Engineer: The target is the flavodoxin-like domain of putative diflavin flavoprotein A 4 from Synechocystis sp.

Target sequence: VALIYASAYGNTATMARAIAQGLVKAGVAVETINCEIAEPNEIVEAIQACDGFIVGSPTLGSHAPVQIQTALGIVLSSATKTKLAGVFGSYGWSGEAIDLIENKLKDGGYRFGFEAIRIQFSPNLDALDVCTTSGANFA

Starting minibinder sequence: GPVSREIVFADSEHDRIVWIGIHKTASAVRLRSEDPDIRFEARSLREAHEMLARKFGSRPSFRAALAALGRVVAAAR

All structures and binding effects discussed here are computed, not measured.

What do you expect V72R to do to binding? Binder V72, in helix 2, only grazes target E31 and A49.

Analyst: I expect it to weaken binding. R72 forms salt bridges with target E31 and E45 and hydrogen-bonds to the backbone of E42. Meanwhile, binder R5 loses its bridge to target E31 and its packing against I33 and E42. The arginines seem to compete for one acidic patch.

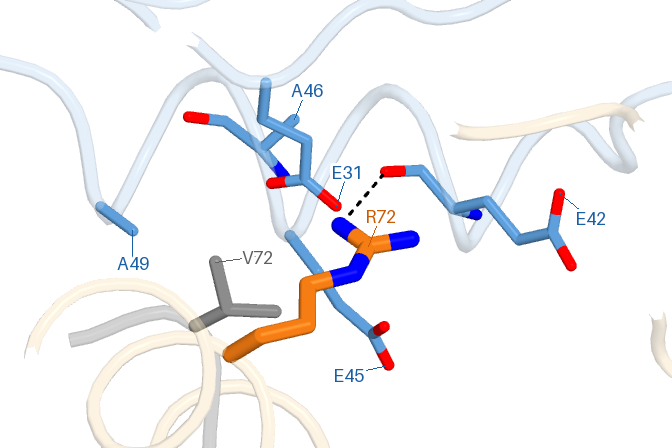
V72R is shown near target E31, E42 and E45, with the old side chain gray, the new one orange and target residues blue. These views use one predicted model apiece and draw its polar contacts as dashes; the discussion ignores those that don't recur across predictions.

Engineer: Is my colleague right that V3I+W19E is predicted to bind more poorly than the parent, our best design so far? Binder loop residue V3 brushes target N34 and I37, and W19 in strand 2 rests against target R17.

Analyst: No, predicted binding is comparable, so the parent stays. I3 only skims target I37, while E19 forms a salt bridge with R17. Charge pairing may make up for the lost aromatic packing.

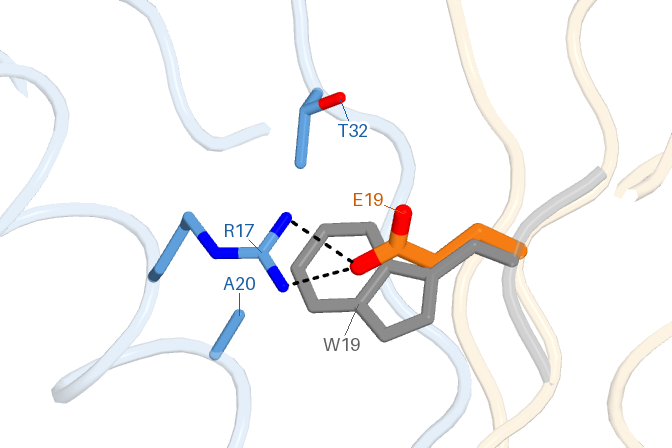
W19E is shown with target R17, A20 and T32.

Engineer: Can V72Y be expected to out-bind the parent? It replaces the valine lightly touching target E31 and A49.

Analyst: No, it is predicted to fall far short. No reliable bound arrangement emerges, so its contacts are unknown. Since arginine also does worse here, the position may have little room for large side chains.

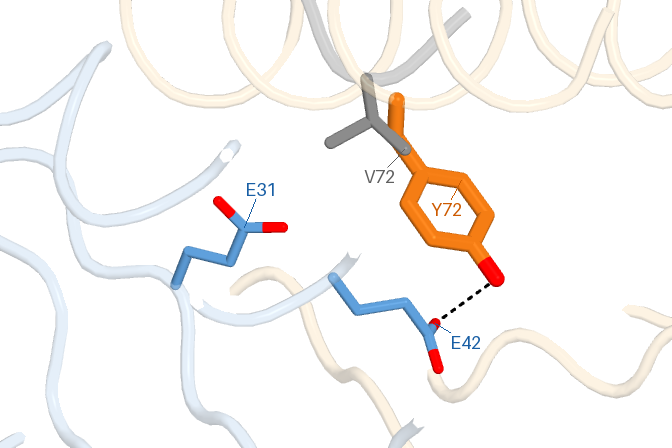
V72Y is shown near target E31 and E42, with the old binder laid onto the new pose.

Engineer: What would you expect V8I+A10W to do to binding? Both strand 1 residues lie against target V24, and V8 also makes a backbone hydrogen bond with target V30.

Analyst: Probably nothing, going by the prediction. I8 keeps those contacts and adds target T32. W10 reaches target K25 as well as V24, but binder I17 loses K25. The larger side chains may mostly redistribute the packing.

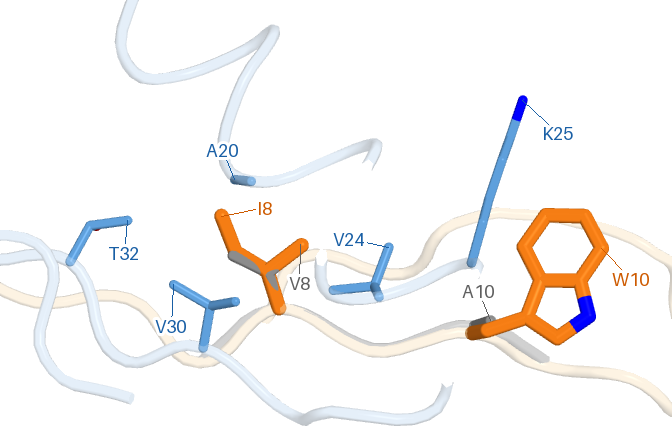
V8I+A10W is shown with target V24, K25, V30 and T32.

Engineer: Is R5K expected to bind more poorly than the parent? Binder R5, in strand 1, forms salt bridges with target E31 and E45 and lies against I33 and E42.

Analyst: Yes, it is predicted to bind more weakly, and its placement on the target is uncertain. Lysine keeps the charge, so charge alone seems insufficient. Arginine's broad guanidinium group may be better at spanning neighbouring carboxylates.

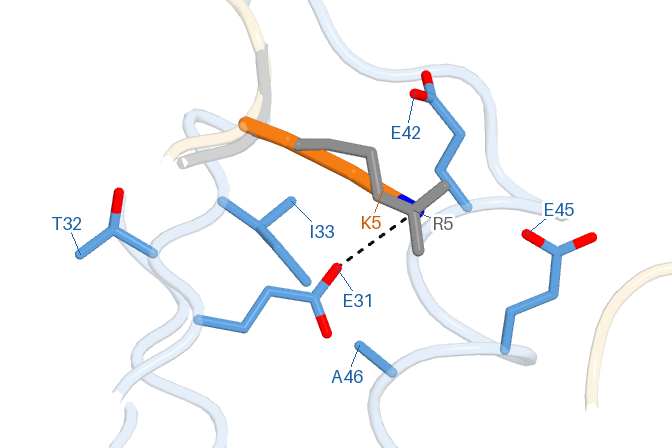
R5K is shown with target E31, I33, E42 and E45.

Engineer: Can P2R+V72A beat the parent? Binder loop residue P2 just reaches target I37, and V72 grazes target E31 and A49.

Analyst: No, its predicted binding is weaker. R2 settles against target I37, A72 remains in marginal contact, and binder K24 gains a salt bridge with target E45. However, binder R71 and A76 lose their packing against target A49 and E45, respectively. The smaller alanine may seat helix 2 less well, though neither change is isolated.

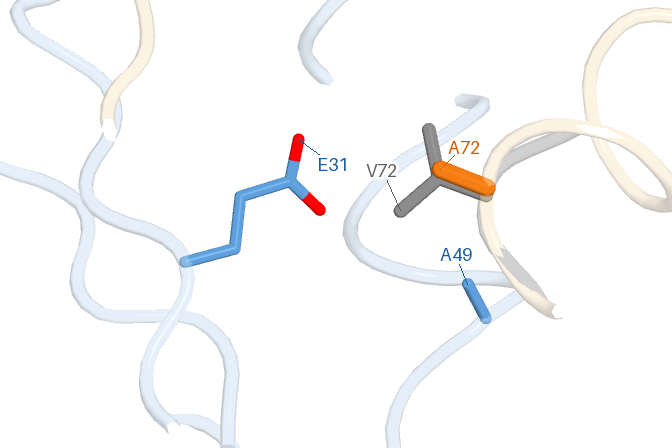
V72A is shown with target E31 and A49.

Engineer: How would you expect H49L+A76Q to affect binding? Binder H49, in helix 1, has no lasting target contact, while A76 in helix 2 sits against target E45.

Analyst: It is predicted to weaken binding. The complex is too uncertain to read contacts from. Glutamine might crowd the helix against the target, or leucine might disturb the binder's own fold, but the effects cannot be separated.

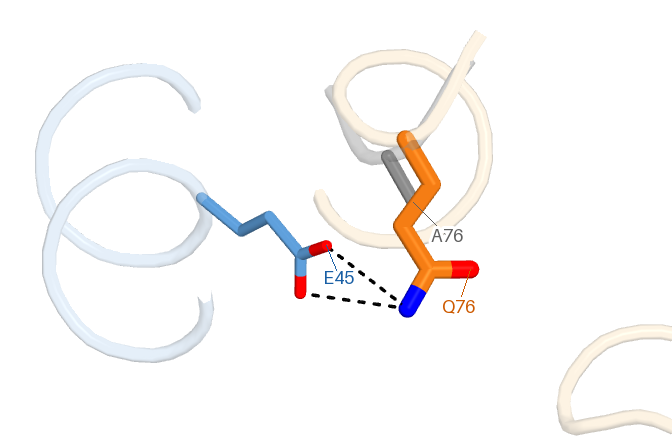
A76Q is shown with target E45.

Engineer: Is A64W predicted to be a poorer binder than the parent? A64, in helix 2, makes only glancing contact with target A29.

Analyst: Yes, according to the prediction. W64 lies against target G27 and V28, and binder V8 and W19 gain packing with target V30 and A20. Binder R71, though, loses its packing against target A49. The bulky ring may shift helix 2, but the contacts do not fully explain the decline.

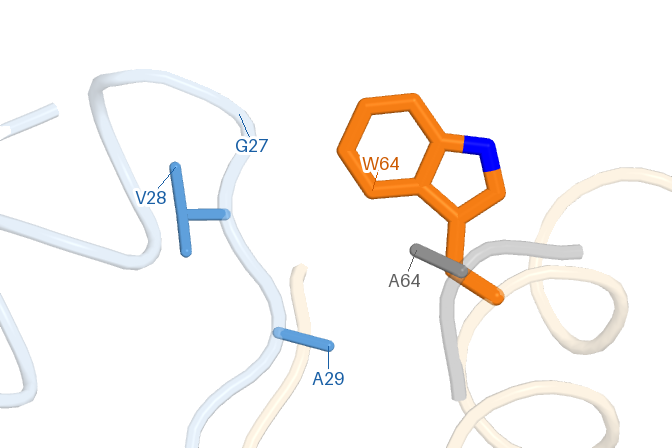
A64W is shown with target G27, V28 and A29.

Engineer: Can I7Y+R71I be expected to out-bind the parent? Binder I7, in strand 1, leans on target E31. R71, in helix 2, rests against target A49 and hydrogen-bonds to its backbone.

Analyst: No, it is predicted to tie. Y7 still meets target E31, while I71 has no persistent contact. Binder F9 and W19 gain packing with target A29 and A20, which may offset this and other losses. The arginine's hydrogen bond appears dispensable in this combination.

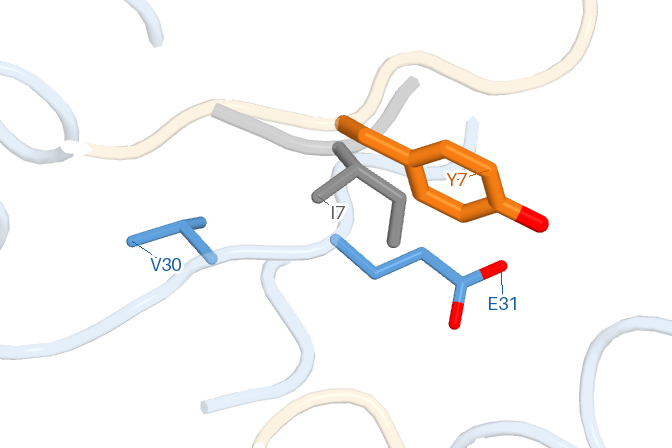
I7Y is shown with target V30 and E31.

Engineer: What do you expect from A10I+A76R? Binder A10 sits against target V24, and A76 against target E45.

Analyst: Weaker predicted binding, with no dependable picture of the complex. Position 10 accepts tryptophan alongside V8I, whereas the variant containing A76Q also does worse. That casts suspicion on a long side chain at 76, even one whose charge complements target E45, without proving it responsible.

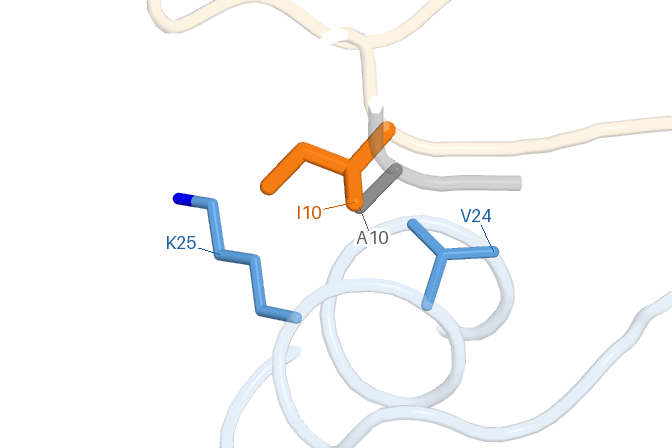
A10I is shown with target V24 and K25.

Engineer: Is E6T+A65W predicted to bind less well than the parent? Binder E6, in strand 1, pairs backbone to backbone with target T32 and makes a further hydrogen bond to it. A65, in helix 2, brushes target A29.

Analyst: Yes, weaker binding is expected. T6 keeps only the backbone pairing, and W65 rests on target A29. Binder W19 gains packing, but I7, I17 and R71 lose theirs against target E31, V24 and A49, respectively. As with A64W, a large ring may displace the helix, although E6T could contribute.

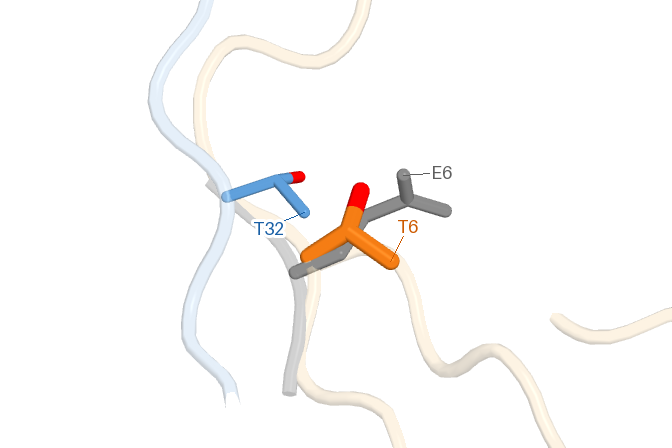
E6T is shown with target T32.

Engineer: Can R71K be expected to out-bind the parent? It replaces the arginine that touches target A49 and hydrogen-bonds to its backbone.

Analyst: Yes, by a slight predicted margin, and it becomes the parent. K71 stays against target A49 and trades the hydrogen bond for a salt bridge with target D51. That charge pair plausibly accounts for the small gain.

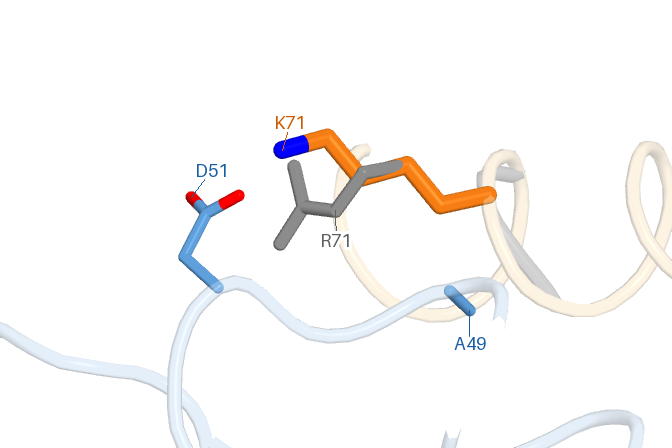
R71K is shown with target A49 and D51.

Engineer: What would you expect S4A+A76S to do to this parent's binding? Binder loop residue S4 pairs with the backbone of target N34, lies against I37 and A38, and here hydrogen-bonds to E42. Binder A76 touches target E45.

Analyst: It is predicted to strengthen binding, and both changes carry forward. A4 keeps the backbone pairing and packing without the bond to target E42, while S76 still meets target E45. Alanine may suit the nonpolar surface of target I37 and A38, and serine the polar surroundings of E45. No new contact explains the gain, and neither change can take sole credit.

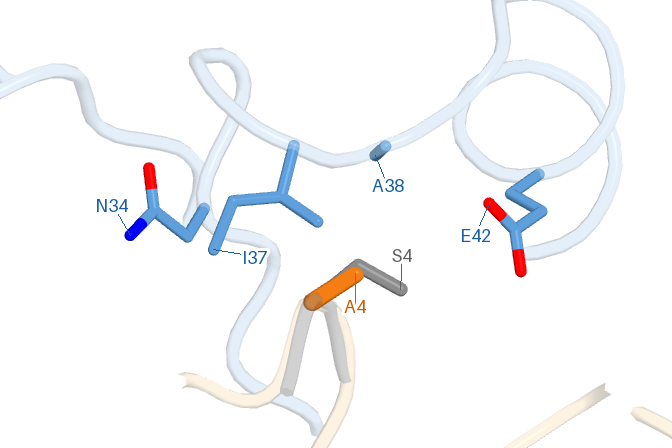
S4A is shown with target N34, I37, A38 and E42.

Engineer: Is E6V+I7K expected to bind more poorly than the new parent? Binder E6 pairs with the backbone of target T32, and I7 leans on target E31.

Analyst: Yes, it is predicted to bind far more poorly, with no trustworthy bound position. Both changes lie in the strand that pairs with the target, so they may disrupt that pairing. Lysine might look suited to target E31, but it removes a hydrophobic side chain that could support the strand.

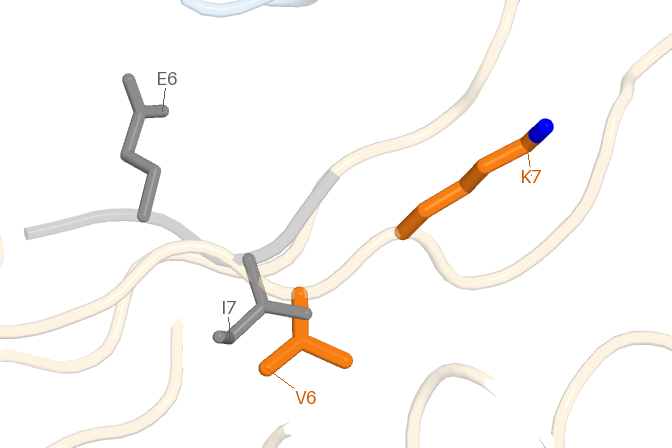
E6V+I7K is shown with the old binder laid onto the new pose and no target residue close enough to draw.

Engineer: Can E6S+W19D beat the parent? Binder E6 has that backbone bond to target T32, and W19 lies against target R17.

Analyst: No, the prediction is a tie, so the parent stays. S6 preserves the backbone bond, while D19 makes no lasting contact, perhaps because aspartate lacks glutamate's reach toward target R17. Binder F9 gains target A29 as binder I17 loses target K25. Neither original side chain seems essential.

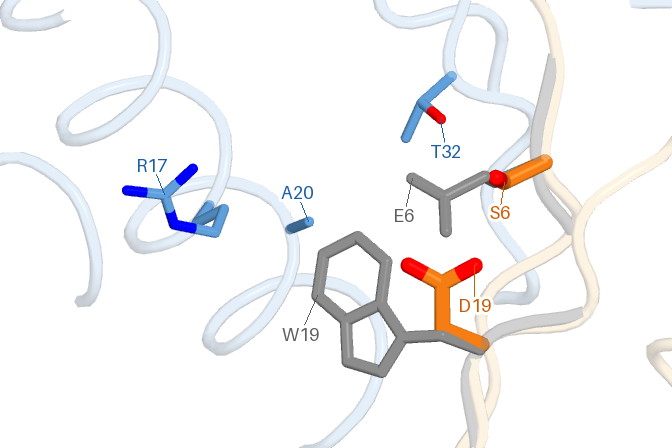
E6S+W19D is shown with target R17, A20 and T32.

Engineer: What do you expect A68L+K71R to do? Binder A68, in helix 2, scarcely reaches target A29. K71 touches target A49 and forms a salt bridge with D51.

Analyst: Stronger binding is predicted, and both changes are kept. L68 lies across target A29, V30 and E31. R71 gives up the salt bridge and regains its bond to the backbone of target A49, which binder V72 now also rests against. Leucine probably fills space that alanine leaves open. It is the likelier source of the gain, since arginine is slightly behind lysine in the earlier comparison, but no variant isolates it.

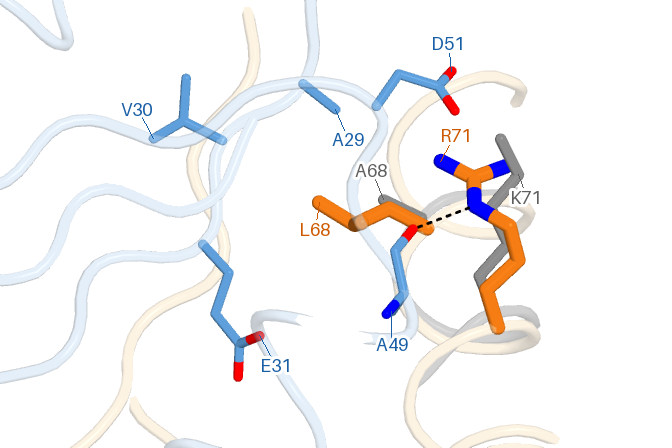
A68L+K71R is shown with target A29, V30, E31, A49 and D51.

Engineer: Which design is best overall?

Analyst: The one carrying S4A+A68L+A76S, with position 71 back to arginine. It is predicted to bind far better than the start, with a well-defined interface.

Final sequence: GPVAREIVFADSEHDRIVWIGIHKTASAVRLRSEDPDIRFEARSLREAHEMLARKFGSRPSFRAALALLGRVVAASR

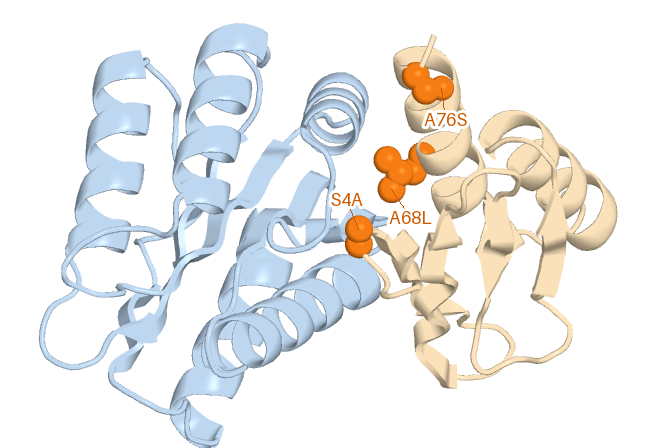
The whole final complex is shown with the target pale blue, the binder pale orange and side chains that differ from the start as orange spheres.

Engineer: What does this target want from a binder?

Analyst: The predictions favor backbone pairing of binder positions 4, 6 and 8 with target N34, T32 and V30. Position 5 prefers arginine to lysine for engaging target E31, E42 and E45. Alanine suits position 4, isoleucine or tyrosine fits at 7, and nonpolar side chains at 8, 10 and 17 cover target V24. Binder positions 19 and 71 are more forgiving.

Along helix 2, the predictions favor a closely sized fit: leucine at 68 against the target's strand, valine at 72 and a small residue at 76. They argue against arginine or tyrosine at 72 and tryptophan at 64. With less certainty, because the changes come in pairs, they also discourage alanine at 72, tryptophan at 65, long side chains at 76, and valine at 6 with lysine at 7.